Researcher: The target is the growth inhibitor PemK from Rhodospirillales: MATFKPFDIVAAPFPYVERPILKRRPCLIVGEPKNTGLVWVIMITSAKNKAWQDDVHIQDLDQAGLKAASIIRTAKIATVETSALKPVGHLDEKTKALVVKKLVKHWKLPLDSK

The starting design is a 72-residue minibinder: EGPFGLEAKKSKNGLILISINPNGYFQIIAPTKKAAKKLEKIRKENGLSDKELIIFLVKKIYKSFEKLAKLV

Structure prediction before any mutation:
């Protein structure tokens, strides 16, 4: 039963752009390329970090399986092997709605531009 | 300036770094050699250049986000 669903929170290897070093950190599952064994995840990081546009604060840390104030950085998406994931928690409904609004707005602009 | 400000970059370790930029904050990153290898297989199987792979992935991600919008 090791299937993951959108809005699951997982521990996943997430690279830093400037370094090819992978650290396991909380991430939000947002989809998968079909039949690849890959998923798309969004970085979750400390709310203490410098805010980026379209960051979303997680409102229910306990349901998310997190201990510290955290944000979902909707601008940072990684492709990860499903086999590399470990379950952590689930996103609460209020935070989920906020994330979806940001994702639809943010990603639609590049596809709709001429 | 470009149509989407799309960039295709490869890191020293062969990871594909993808930045989508009219707003300066879109990044699509292949985090592992295994993930990068699977993405290269997709590129090769579909006869795509690196730039075409980026467009291909962006379209799939957008479709995934449309599905998420229906779930909420």
């Amino acid at each position: 039963m090791a299937t993951f669903k959108p809005f699951d929170i997982v521990a996943a290897p997430f690279p830093y752009v400037e370094r090819p070093i992978l650290k396991r950190r909380p991430c939000l599952i947002v989809g998968e390329p079909k039949n690849t064994g890959l998923v798309w995840v969004i970085m979750i990081t400390s709310a203490k970090n410098k805010a980026w546009q379209d960051d979303v604060h997680i409102q229910d840390l306990d349901q998310a399986g997190l201990k510290a104030a955290s944000i979902i950085r909707t601008a940072k998406i990684a492709t990860v092997e499903t086999s590399a994931l470990k379950p952590v928690g689930h996103l609460d409904e209020k935070t989920k709605a906020l994330v979806v609004k940001k994702l639809v707005k943010h990603w639609k602009l590049p596809l709709d531009s001429k | 300036e470009g149509p989407f400000g799309l960039e295709a970059k490869k890191s020293k370790n062969g990871l594909i770094l993808i930045s989508i930029n009219p707003n300066g904050y879109f990044q699509i990153i292949a985090p592992t050699k295994k993930a990068a290898k699977k993405l290269e297989k997709i590129r090769k199987e579909n006869g795509l250049s690196d730039k075409e792979l980026i467009i291909f992935l962006v379209k799939k991600i957008y479709k995934s986000f449309e599905k998420l919008a229906k779930l909420v």

How does it sit?

Modeller: Every structure and binding outcome here is computed, not measured. The binder's third strand pairs with the target backbone at A75, I77 and T79. On its second helix, I61, Y62 and F65 gather around the target's W107, while L68 reaches the target's P6, F7 and V30.

Researcher: In the first round, does the variant with S19V and K34Y lose affinity?

Modeller: No, it gains predicted affinity. On the second strand, S19 has no steady contact, whereas valine grazes the target's W107. On the first helix, Y34 keeps lysine's contact with target E81 and adds L38. Extra hydrophobic contact may help, but the pose also shifts, and neither mutation can be credited alone. Both enter the parent sequence, the best design so far.

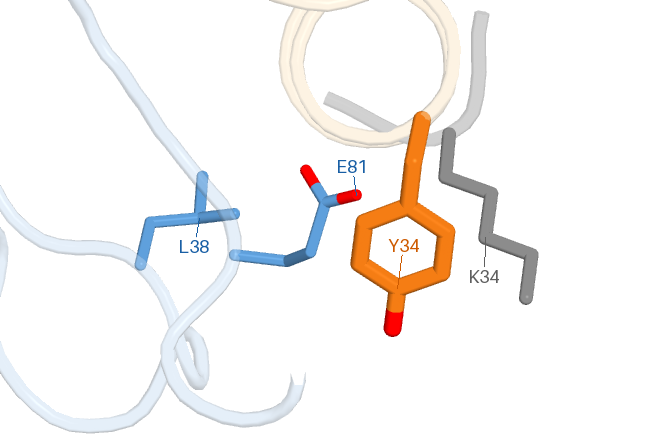
K34Y near target L38 and E81, with the old side chain gray, the new one orange and target residues blue. In every panel, a dashed line is a polar contact in that particular model; the description keeps to bonds found in a majority of the models.

Researcher: How do P31N and K38Y alter recognition of the target?

Modeller: Predicted recognition worsens, so the parent sequence stays. N31 rests against target P15, which proline only brushes. Y38 keeps target L38 but loses lysine's packing and backbone hydrogen bond at target T36. That loss may matter, though paired mutations and a shifted pose obscure the cause.

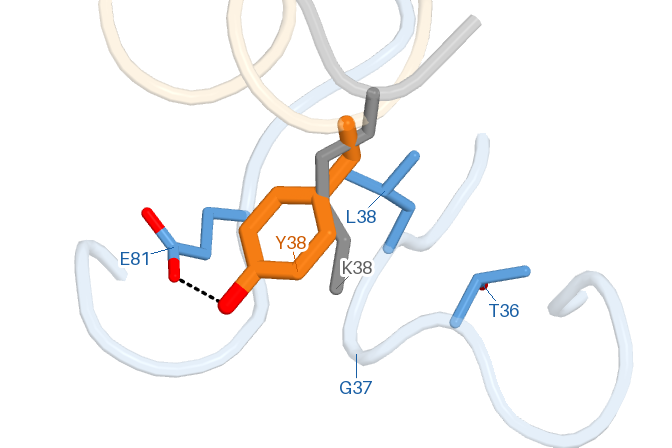
K38Y with target T36, G37, L38 and E81.

Researcher: Weaker or stronger: the binder with F26K?

Modeller: Much stronger in the prediction, and K26 is carried forward. Either side chain at this third-strand position only grazes target A75. Elsewhere, binder Q27 moves from target W107 to H106, and binder I42 meets target T36. The local contacts don't explain so large a gain.

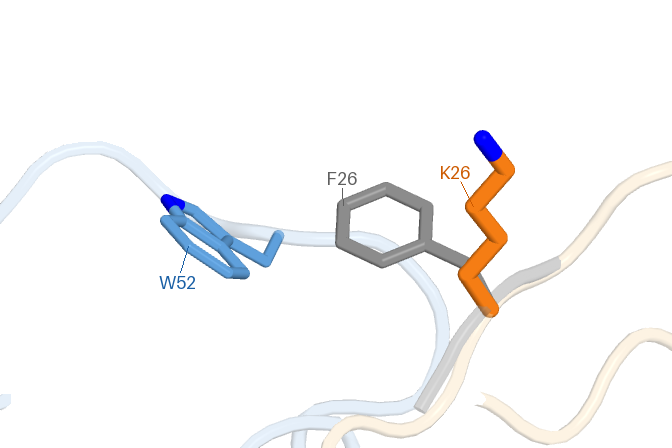
F26K with target W52.

Researcher: With I61L, does the binder become less sticky?

Modeller: No, it is predicted to be about equally sticky. Both isomers lie against the target's W40 and W107, which suggests that either branched shape fits. The parent sequence keeps isoleucine.

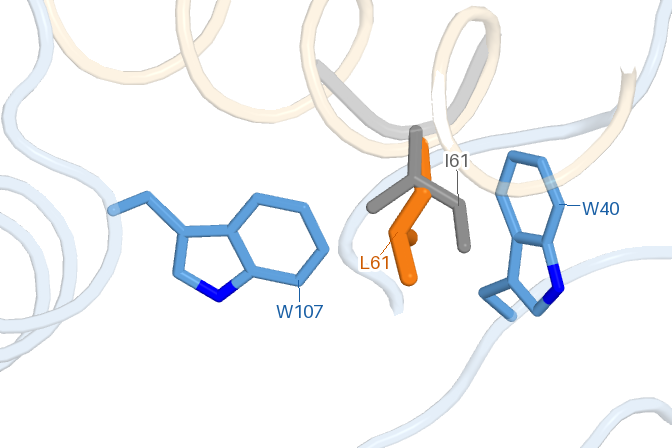
I61L with target W40 and W107.

Researcher: Does the L71R variant lose affinity?

Modeller: Yes, predicted affinity is lost. Near the end of the second helix, leucine covers target F7, while arginine finds no lasting partner. That ring probably prefers a nonpolar neighbour, and leucine stays.

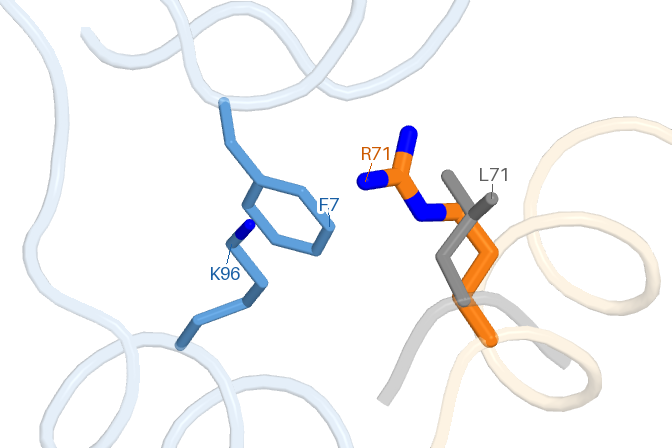
L71R with target F7 and K96.

Researcher: How does G2N alter recognition?

Modeller: Modelled recognition worsens, so glycine remains. Neither residue in this N-terminal loop touches the target steadily, leaving the result unexplained by contacts. Glycine may allow a backbone shape that asparagine disfavors.

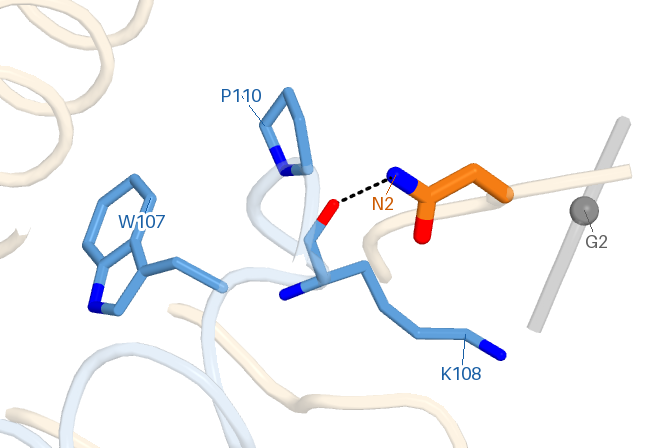
G2N with target W107, K108 and P110.

Researcher: Is the binder weaker or stronger with Y25E?

Modeller: Stronger, as computed. On the third strand, tyrosine lies against target Q53, D54 and H106. Glutamate instead makes a salt bridge with target K105 and a hydrogen bond from its backbone to H106. Binder G2 and F4 also gain backbone hydrogen bonds with target K108 and H106, respectively. These gains apparently outweigh the like charge of nearby target D54, and E25 joins the parent sequence.

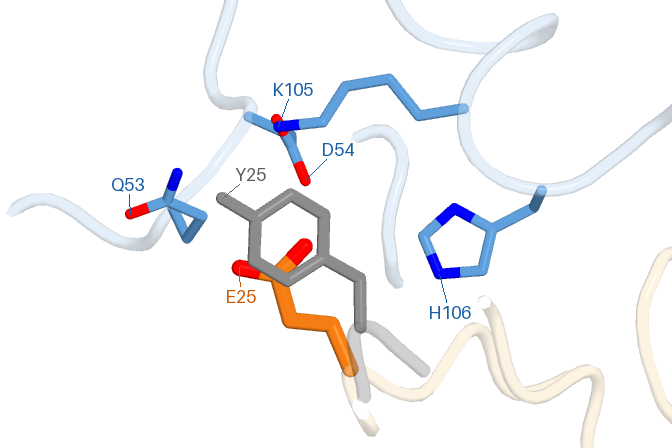
Y25E with target Q53, D54, K105 and H106.

Researcher: Does Q27A make the binder less sticky?

Modeller: Yes, far less sticky by prediction. From the third strand, glutamine hydrogen-bonds to the target's W107 and T74 backbone while touching A75, I77 and H106. Alanine retains only H106, and the binder's N-terminal loop loses contacts too. A methyl group seems too short to span this site, so Q27 stays.

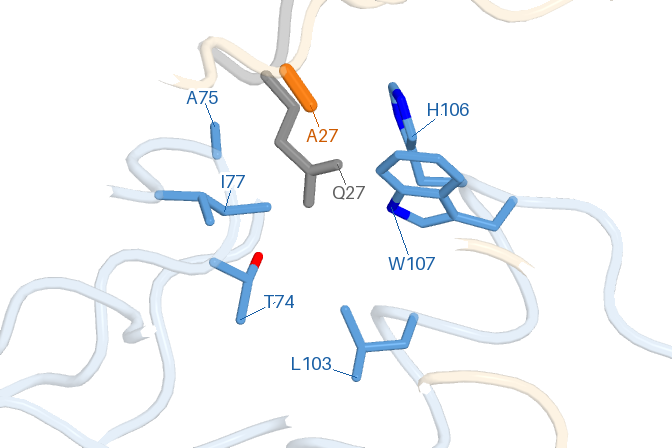
Q27A with target T74, A75, I77, H106 and W107.

Researcher: Does the A69G variant lose affinity?

Modeller: Yes, computed affinity falls sharply, and alanine is kept. Both residues only skim the target around V100, but the binder's N-terminal loop loses its backbone bonds to the target. Glycine may destabilise the second helix, an effect that direct contacts would not reveal.

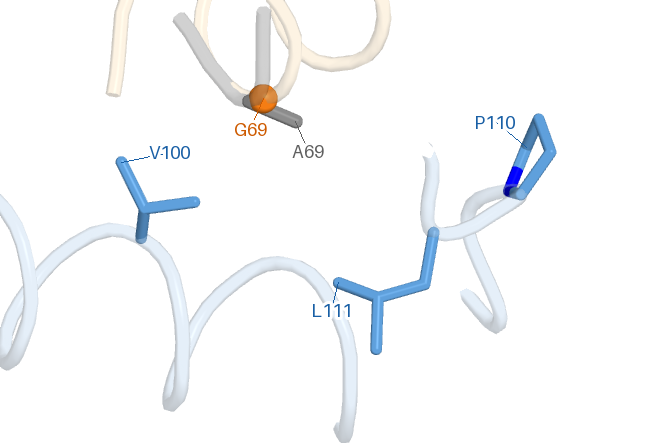
A69G with target V100, P110 and L111.

Researcher: What does A35R do to recognition?

Modeller: Predicted recognition worsens greatly. Alanine on the first helix nestles against target L38 and T79. The arginine variant cannot be placed reliably, so its contacts are unknown. There is probably too little room for a long, charged side chain, and A35 remains.

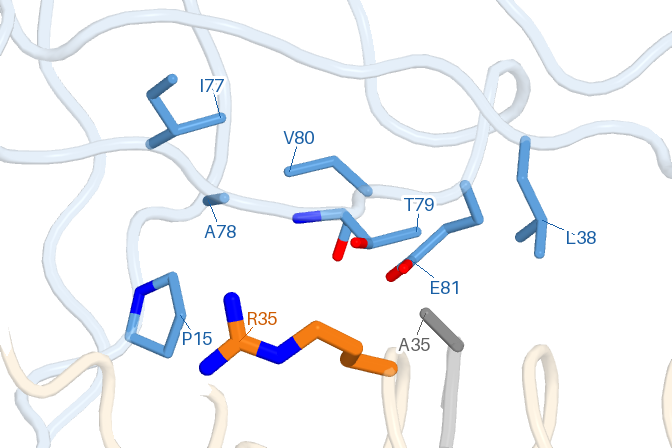
A35R laid onto the parent sequence's pose, with target P15, L38, T79 and E81.

Researcher: Weaker or stronger with Q27E and E66K together?

Modeller: Much weaker in the model, and neither is kept. E27 hydrogen-bonds to target H106 but lacks glutamine's bonds to target T74 and W107. On the second helix, K66 loses glutamate's contact with target P110. Glutamate cannot donate a hydrogen bond as glutamine does, which may contribute, but this round doesn't separate the mutations.

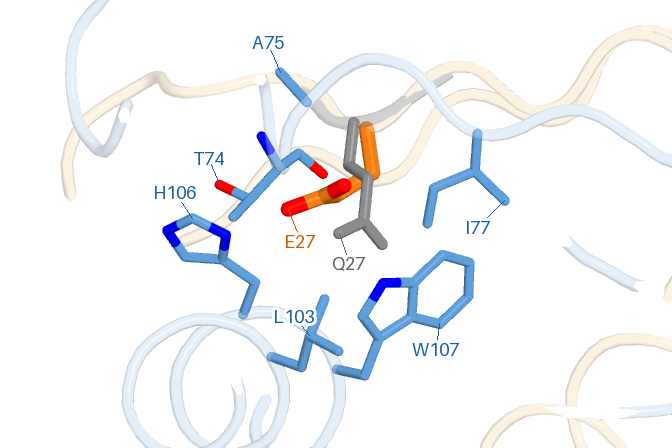
Q27E with target T74, A75, I77, H106 and W107.

Researcher: With I61M, is the binder less sticky?

Modeller: Yes, it is expected to be far less sticky. Methionine keeps target W40 and W107 and adds I77, yet the binder's N-terminal loop loses its backbone bonds to the target. Since leucine is tolerated in an earlier round, the site may prefer a compact, branched side chain to a longer, flexible one. Isoleucine stays.

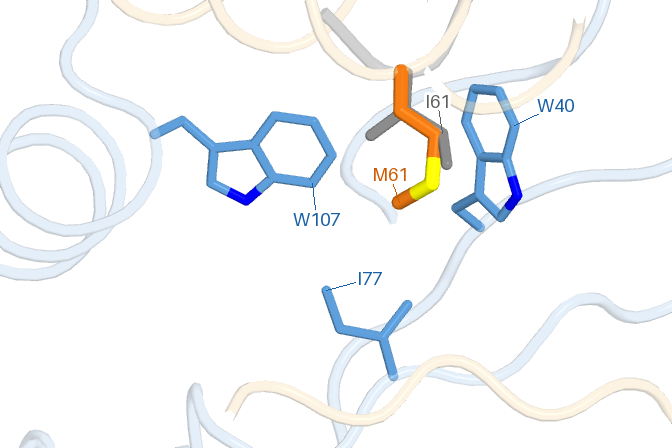
I61M with target W40, I77 and W107.

Researcher: Does Y62N cost affinity?

Modeller: Yes, a great deal of predicted affinity. Tyrosine lies against target W107 and L109 and hydrogen-bonds to the K108 backbone. Asparagine hardly reaches the first two and loses the bond. Both ring and hydroxyl probably contribute, and the parent sequence keeps Y62.

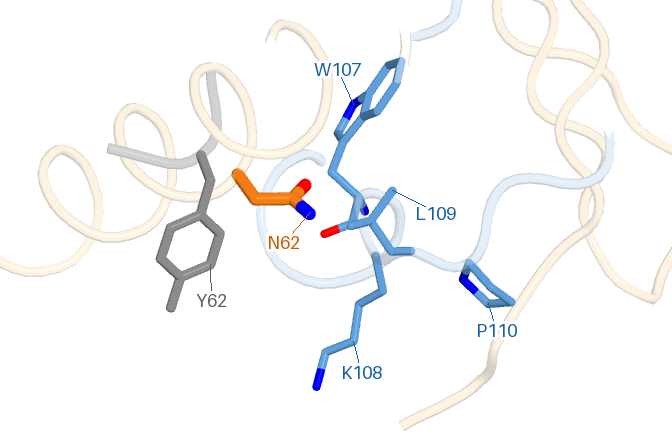
Y62N with target W107, K108, L109 and P110.

Researcher: How does N21S change recognition?

Modeller: Computed recognition worsens, so asparagine stays. Both residues touch target H106 from the second strand. Farther away, binder T32 loses target P15, and binder S64 loses its bond to the target's E32 backbone. The local contact offers no clear explanation.

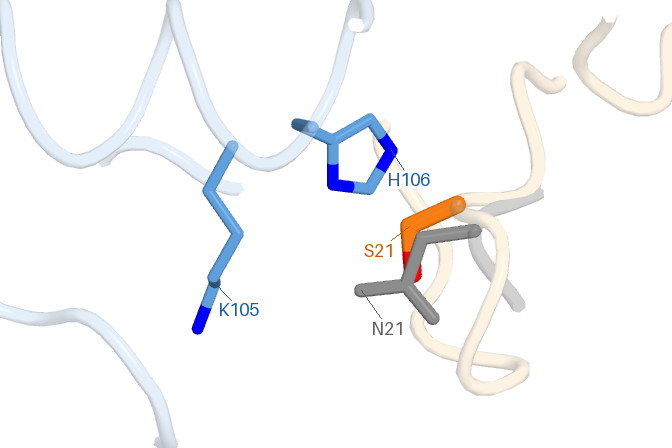
N21S with target K105 and H106.

Researcher: Weaker or stronger: the binder with P3I and V72L?

Modeller: Much weaker, as predicted, and both are dropped. I3 still touches target W107, but neighbouring G2 and F4 lose their backbone bonds to the target. At the binder's other end, L72 keeps target A97 and V100 but loses F7 and K96. Proline may shape the loop and valine may fit better, though their shares are unknown.

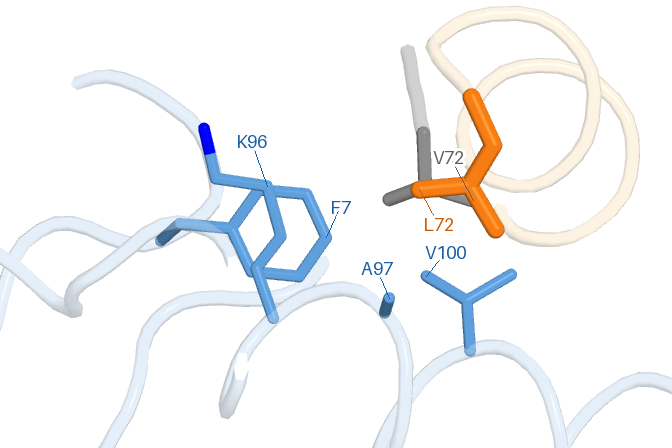
V72L with target F7, K96, A97 and V100.

Researcher: With N21S and V72Q, does the binder become less sticky?

Modeller: Yes, less sticky in the model, so the parent sequence stands. S21 touches target K105 as well as H106, while Q72 keeps target K96, A97 and V100 but loses F7. Because N21S alone also fares worse, the decline cannot be pinned on V72Q.

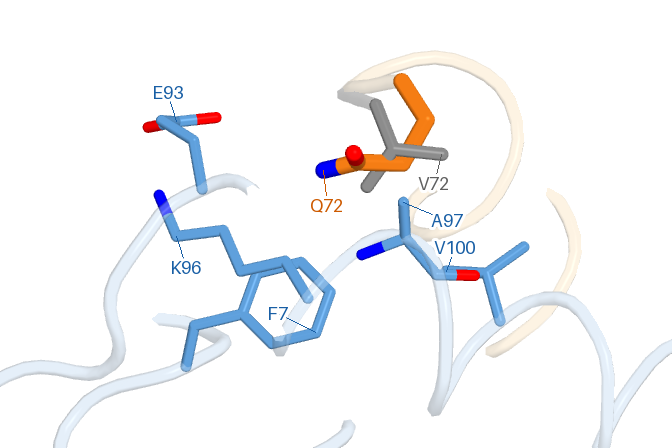
V72Q with target F7, E93, K96, A97 and V100.

Researcher: Which design is best overall?

Modeller: The one carrying S19V, Y25E, F26K and K34Y. Its predicted binding is far better than the starting design's, and its interface is modelled with confidence.

Its sequence is: EGPFGLEAKKSKNGLILIVINPNGEKQIIAPTKYAAKKLEKIRKENGLSDKELIIFLVKKIYKSFEKLAKLV

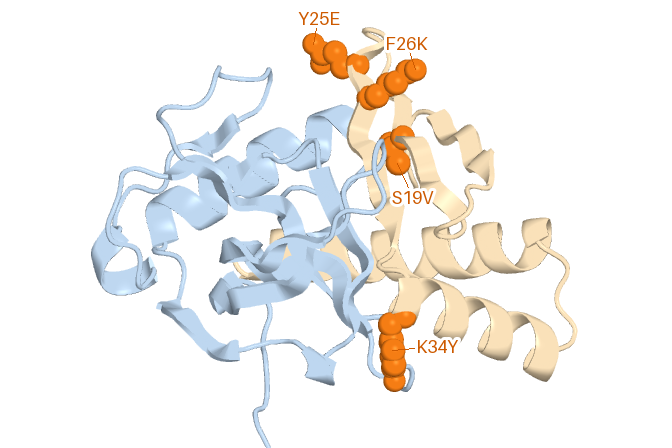
The whole final complex, with the target pale blue, the binder pale orange and side chains that differ from the start as orange spheres.

Researcher: What does this target want from a binder?

Modeller: The predictions favor a paired strand beside a hydrophobic helix face. Binder I28, A30 and T32 bond to the target backbone along A75, I77 and T79. On the helix, a branched residue at 61, tyrosine at 62 and F65 surround target W107, while nonpolar L68, L71 and V72 cover target F7.

Among polar side chains, they favor glutamine at 27 for its hydrogen bonds, glutamate at 25 facing target K105, and lysine over phenylalanine at 26, for unclear reasons. Binder V19 and Y34 are supported only as a pair.

They disfavor arginine at binder positions 35 and 71, glycine at 69, methionine at 61, asparagine at 2 and shorter side chains at 21, 27 and 62. Many of the largest predicted losses also loosen the binder's N-terminal loop from target K105 through K108, so that grip appears worth preserving.